# Minibinder mutations against IMP3

The target is the eukaryotic U3 small nucleolar ribonucleoprotein protein IMP3.

Target sequence: MRQLKFHEQKLLKKHDFLQWKNENNLREIKVMRRYHIQDRDDYHKYNVLVGKARQLALRLSTLPAADPFRAQQESMMLNKLYDMGLLDTGSKMSDVMEKLNVSAFCRRRLPVVMVRLHMSESVSQAVQYVEQGHVRVGPDTITDPAFLVTRNLEDFVTWVDTSKIRRAIATYNDELDDFDLL

Starting binder sequence: QEEEQEKLFEKAIKLFSLFEQKIDEYLESSDSSSPELKEKFVKLQQILLDSFIQFFEAFNKKQ

Here is the predicted structure of the unmutated complex.
Amino acid sequence: MRQLKFHEQKLLKKHDFLQWKNENNLREIKVMRRYHIQDRDDYHKYNVLVGKARQLALRLSTLPAADPFRAQQESMMLNKLYDMGLLDTGSKMSDVMEKLNVSAFCRRRLPVVMVRLHMSESVSQAVQYVEQGHVRVGPDTITDPAFLVTRNLEDFVTWVDTSKIRRAIATYNDELDDFDLL
Amino acid sequence: QEEEQEKLFEKAIKLFSLFEQKIDEYLESSDSSSPELKEKFVKLQQILLDSFIQFFEAFNKKQ
């Protein structure tokens, strides 16, 4: 089937086959545009790991429900996913199937976290700040918008030296006096 | 740097598969009361979950 989509297939058949596959790609494209993801490999890696985590959750569900081993393994998994920021407080194993998705990974990208922390009004603005070197996580300046922020790292996301930012604004204002409030 | 990220990604995938195999061995043994077996599974799951974080960190390696 898949090898039939090359030059041996008519353009209409190729379009019909690609239309069928495009329903899966449409979700990918929507997610990538919403979170300003430039690298399709990021989406694919997130998606594979989501699938593996869901498979593990399903495998754990095959253990007897009263088995303390199952409860221990499920708790370990939920605690780790919570610490990574992929699941919220009070999550259950059913939430792995329902709430763990590629968007959960995307919400851990630094620009998206910055919007949630009210450091930026939009994801695209936050991406610009990150790429321009205005943002640090702990001691490190991060310029890669693909940086994934764990729940513990959220408290360490901040601006690189705000006095430099203020001096740049003041220099720019020699031409535009009403810009000094920003 | 991308090659190291890919290696850590593949390691995480292999650890997921290994853990699923260990669940199968656990079910076949029917010995859920064995302290040695339970300890090995706890250690394996810790390694698996740590690989998840290592992927997180490798995915974010600085340029």

All structures and outcomes here come from computed predictions of the interface, not from measurements.

## Trial 1: S17E

S17, in the binder's first helix, only grazes target K52. Mutating it to glutamate leaves predicted affinity about the same. E17 forms a salt bridge with K52, but the cost of shedding water may offset the attraction. The starting design is retained.

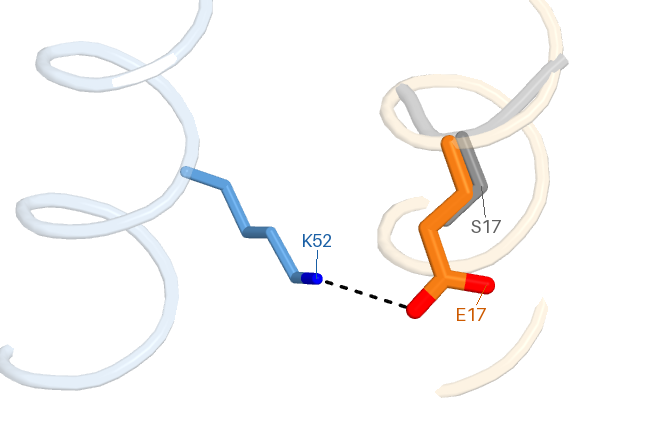
S17E near target K52, with the old side chain in gray, the new one in orange and target residues in blue. Only one of the repeated predictions is pictured each time, with dashes for its possible hydrogen bonds; a bond that most other predictions lack is treated as absent in the text.

## Trial 2: Q45L and F56V

Both mutations fall in the binder's second helix. Q45 hydrogen-bonds to the backbone of target Q73 and rests against Q73 and M76, while F56 sits among target M84, F105, R108, L148 and T150. Predicted binding is weaker, and the pair is dropped. The complex cannot be placed with confidence. Valine may be too small for the F56 site, but this trial cannot separate the two mutations.

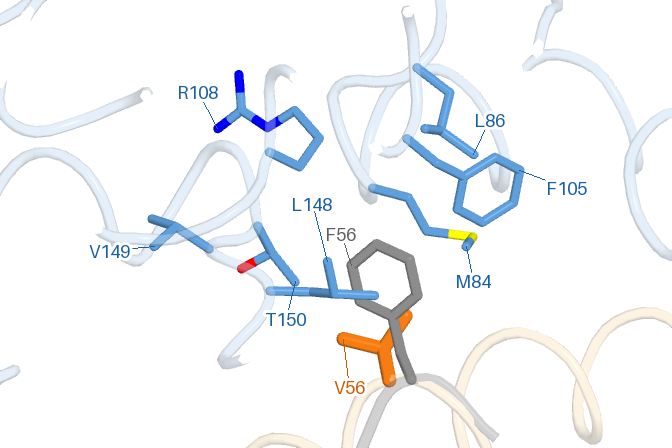
F56V with target residues including M84, F105, R108 and L148.

## Trial 3: Y26L and F52L

Binder Y26, in the first helix, touches target L63 and F69 and hydrogen-bonds to D67. Binder F52, in the second, contacts target L49, L81 and M84. With leucine at both positions, predicted affinity is essentially unchanged, so neither is kept. L26 retains only F69, and L52 loses L81. New contacts elsewhere, including a salt bridge from binder K38 to target D67, may compensate, or the mutations may cancel.

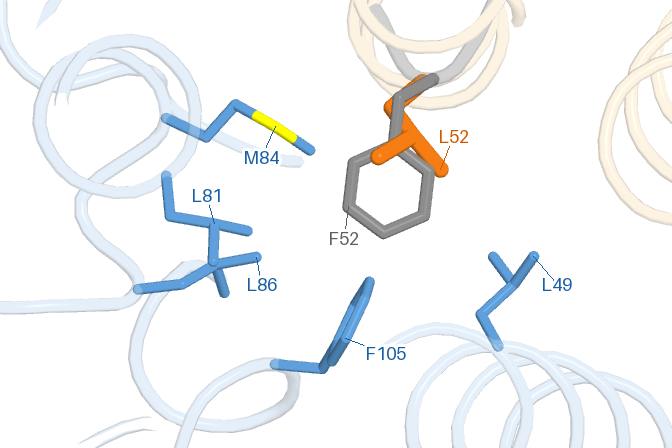
F52L, one of the paired mutations, with target L49, L81 and M84.

## Trial 4: F52L

Binder F52 now changes alone, in its hydrophobic site by target L49, L81 and M84. The mutation is predicted to boost binding, giving a new best design so far. L52 keeps target L49 and M84 but loses L81, so the contacts do not explain the gain; a smaller side chain may simply fit more comfortably. By comparison, Y26L probably erased this benefit in trial 3.

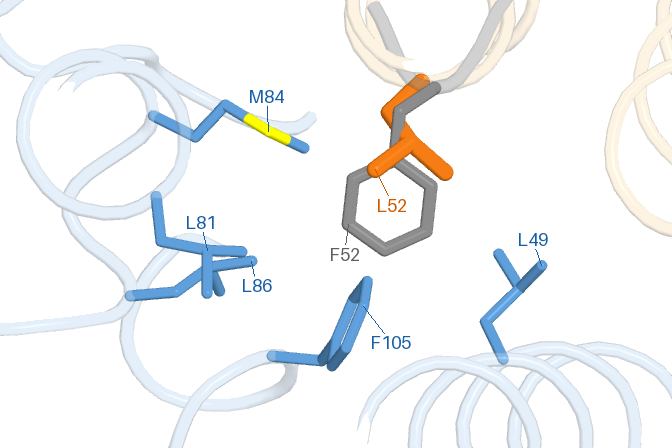
F52L with target L49, L81, M84, L86 and F105.

## Trial 5: N60E

N60, near the end of the binder's second helix, lies against target F147. Predicted affinity is far lower with glutamate, and N60 stays. No reliable binding geometry emerges. A negative charge may be poorly suited to this target loop, which carries both hydrophobic and acidic residues.

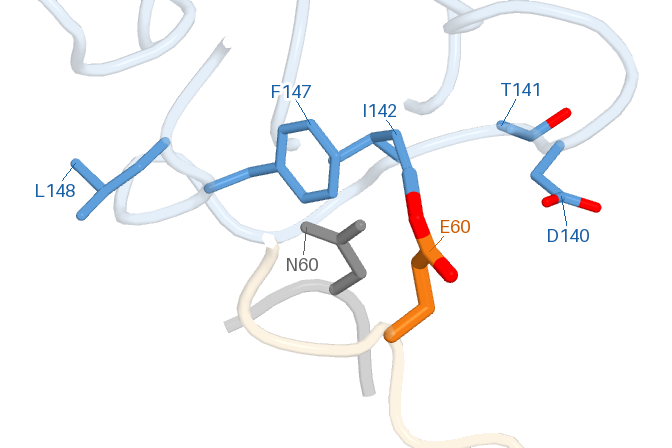
N60E with target D140, I142, F147 and L148.

## Trial 6: F56L

Binder F56 is surrounded by target M84, L86, F105, R108, L148 and T150. Leucine here is expected to reduce affinity sharply and is discarded. The binder's placement becomes uncertain. Hydrophobicity alone seems insufficient, perhaps because the site needs the breadth of an aromatic ring.

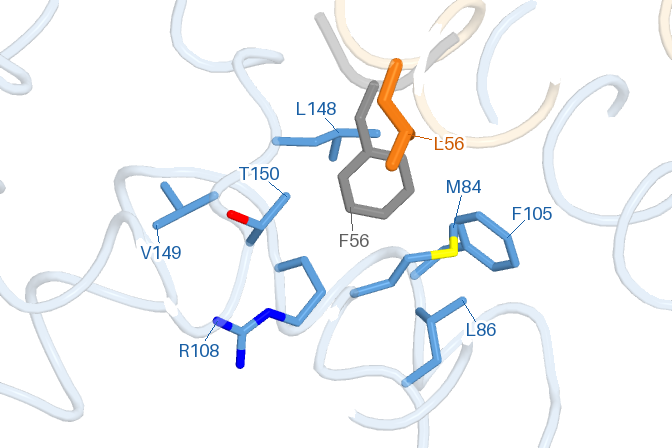
F56L with target M84, L86, F105, R108, L148 and T150.

## Trial 7: F56Q

Glutamine replaces the same binder ring, between target M84, F105, L148 and their neighbors. Predicted binding is weaker, so F56 remains. Q56 reaches only target L148. Like valine and leucine, it probably cannot fill the space that phenylalanine occupies.

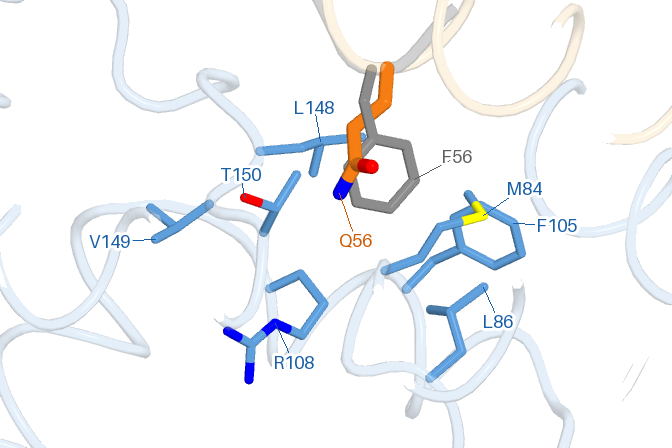
F56Q with target residues including M84, F105 and L148.

## Trial 8: E6Q and F59W

Binder E6, early in the first helix, forms a salt bridge with target K45 and lies near the like-charged D41. Binder F59, late in the second, touches target D42, Y46, A146 and L148. The pair is predicted to diminish binding greatly and is rejected.

Q6 holds target K45 through a hydrogen bond. W59 contacts target D42, K45, Y46 and L148 and hydrogen-bonds to the A146 backbone. The lost salt bridge or the bulkier ring could be responsible, but neither is tested alone.

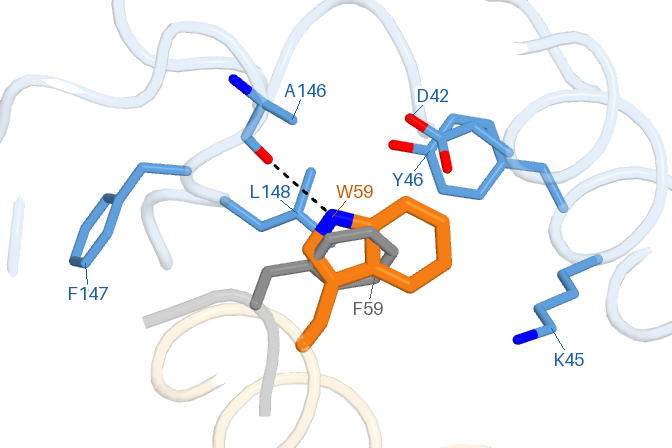
F59W with target D42, K45, Y46, A146 and L148.

## Trial 9: Q45Y

Binder Q45 lies against target Q73 and M76, with a hydrogen bond to the Q73 backbone. Tyrosine makes little difference to predicted affinity and is not adopted. Y45 preserves these interactions and adds target L56, but other contacts disappear, including binder V42 with target M76. The ring appears to rearrange the packing without improving it overall.

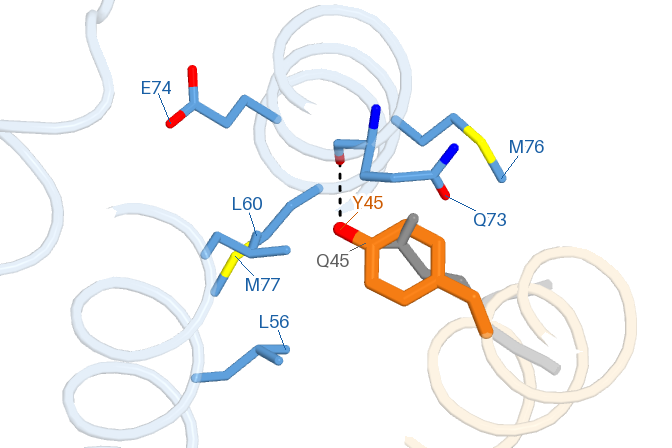
Q45Y with target L56, Q73, M76 and M77.

## Trial 10: L49E

Binder L49, midway along the second helix, meets target M76, M77 and K80. Predicted affinity is lower with glutamate, so leucine stays. E49 touches only K80, and the salt bridge from binder D50 to that lysine disappears. Even with a positive charge nearby, this position seems to depend on nonpolar packing against the methionines.

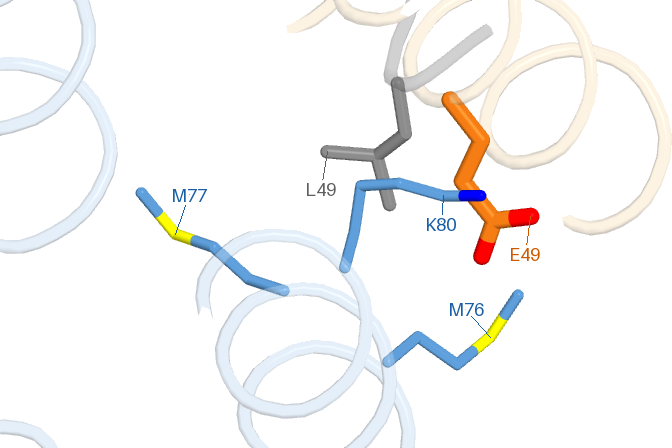
L49E with target M76, M77 and K80.

## Trial 11: F16M and Q45T

Binder F16, in the first helix, covers target K52, A53 and L56, while binder Q45 contacts target Q73 and M76. Together the mutations are expected to reduce affinity substantially, and both are dropped. The resulting arrangement is too uncertain to interpret. Methionine gives up a flat ring and threonine is shorter and less favorable in helices, so either could contribute.

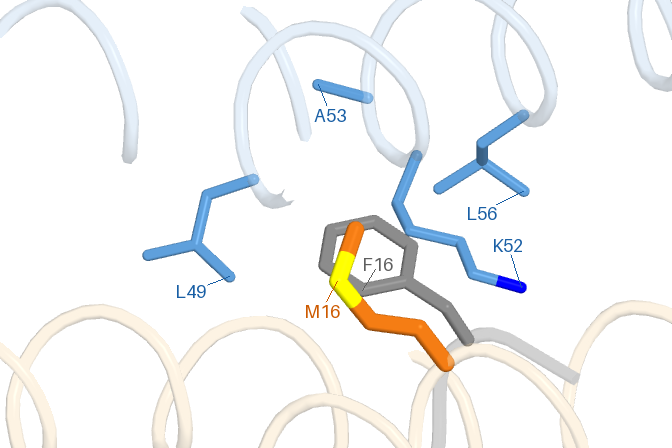
F16M with target L49, K52, A53 and L56.

## Trial 12: F41Q

F41, in the binder's second helix, rests on target F69. Predicted binding is weaker with glutamine, which is not kept. Q41 still touches F69, and binder Q45 gains a hydrogen bond to target Q73. A polar amide is probably a poorer partner for the F69 ring than a nonpolar group.

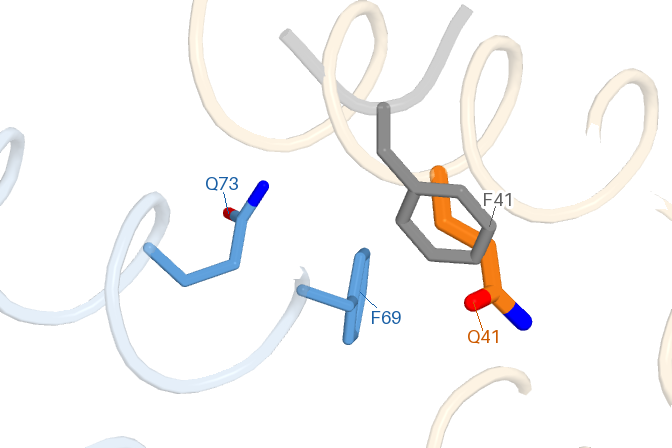
F41Q with target F69 and Q73.

## Trial 13: F41M

Methionine now replaces binder F41 against target F69. Predicted affinity is much higher, making this the best design so far. M41 retains the F69 contact, while farther along the helix binder F56 gains target V149 and binder N60 gains target I142. Methionine is nonpolar, unlike glutamine, and more flexible than phenylalanine, which may help the helix settle. The contacts alone do not account for so large a gain.

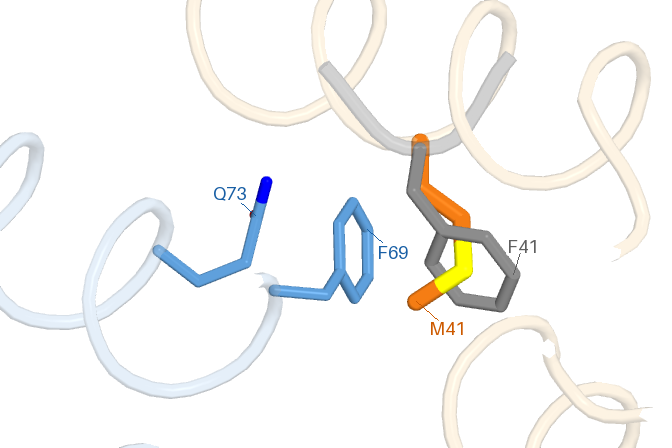
F41M with target F69 and Q73.

## Trial 14: L49I

Isoleucine replaces binder L49 beside target M76, M77 and K80. This is predicted to diminish binding, and leucine is retained. Like glutamate, I49 loses both methionines, and the salt bridge from binder D50 to target K80 again disappears. Shape evidently matters too: branching close to the backbone probably keeps isoleucine from reaching where leucine does.

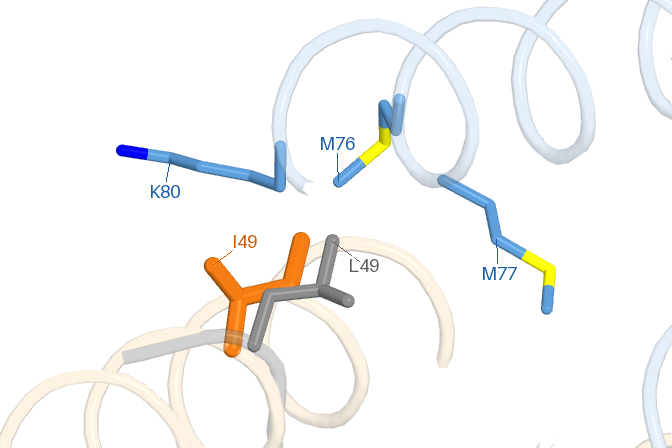
L49I with target M76, M77 and K80.

## Trial 15: Q45L and D50E

Binder Q45 now hydrogen-bonds to target Q73 and the backbones of Q73 and M77, and touches M76. Binder D50 forms a salt bridge with target K80. Predicted binding is stronger with the pair, which becomes the best design so far.

L45 gives up the hydrogen bonds and lies against target Q73 and M76, while E50 preserves the salt bridge. Leucine may suit the methionine surface, and glutamate may reach the lysine more easily, but their contributions cannot be separated. The tolerance of Q45L here suggests that F56V was the liability in trial 2.

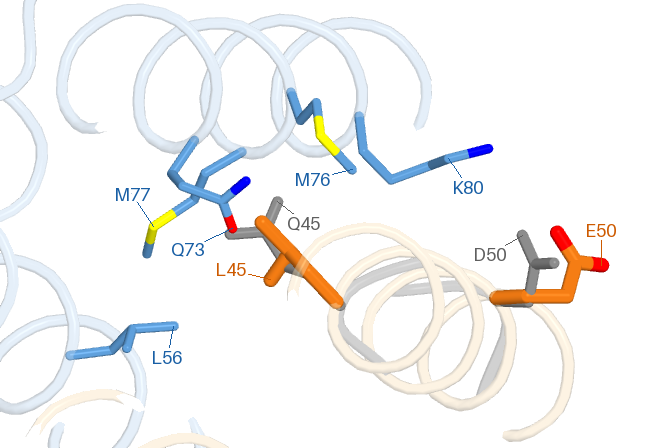
Q45L and D50E with target Q73, M76, M77 and K80.

## Trial 16: I13A

I13, in the binder's first helix, contacts target V48 and K52. With alanine, predicted affinity is far lower, so I13 stays. A13 loses V48 and scarcely reaches K52. Its methyl group probably leaves a gap in the hydrophobic packing.

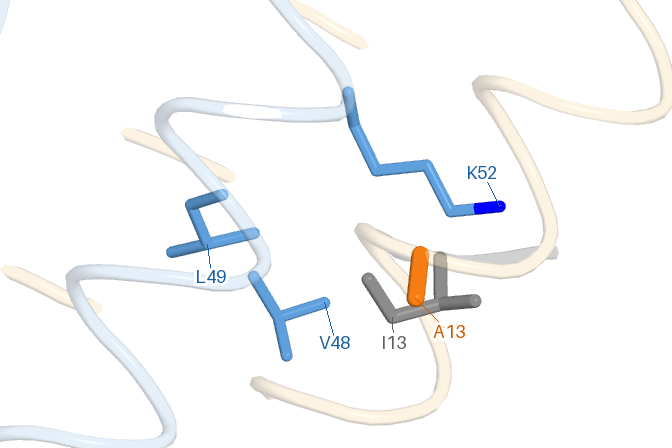
I13A with target V48, L49 and K52.

## The final design

The best design overall comes from trial 15 and carries F41M, Q45L, D50E and F52L. Its interface is confidently modelled, and its predicted binding is much stronger than that of the starting design.

Final binder sequence: QEEEQEKLFEKAIKLFSLFEQKIDEYLESSDSSSPELKEKMVKLLQILLESLIQFFEAFNKKQ

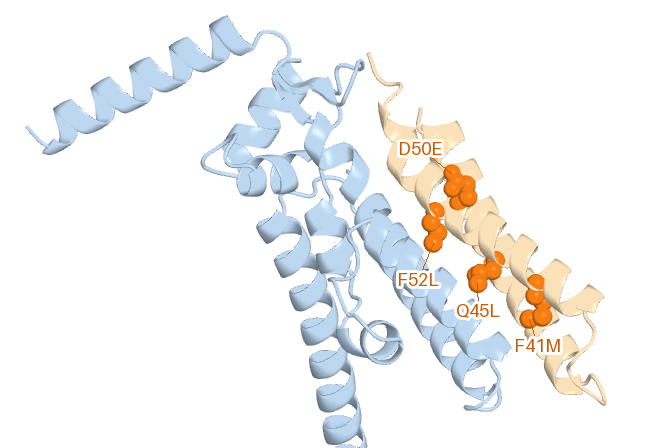
The final complex, with the target in pale blue, the binder in pale orange and side chains that differ from the start as orange spheres.

## What IMP3 wants from a binder

The predictions favor a largely hydrophobic face across both binder helices. On the first, F9, I13, F16 and F19 cover the target stretch from K45 to L56, and position 13 needs more bulk than alanine. Binder Y26 appears worth keeping beside target D67 and F69.

On the second helix, the predictions favor phenylalanine at 56, in the site lined by target M84, F105 and L148, and leucine at 49, against target M76 and M77. Bigger is not always better: methionine at 41 and leucine at 52 both outperform phenylalanine. Binder position 45 accepts glutamine or tyrosine, and leucine is favored there when paired with E50.

Acidic binder residues E6, D24 and E50 pair with target K45, R59 and K80, although an extra salt bridge from position 17 brings no clear predicted gain. The predictions argue against shrinking binder I13 or F56, placing glutamine at 41, isoleucine at 49 or glutamate at 49 or 60, and using the pairs E6Q with F59W or F16M with Q45T.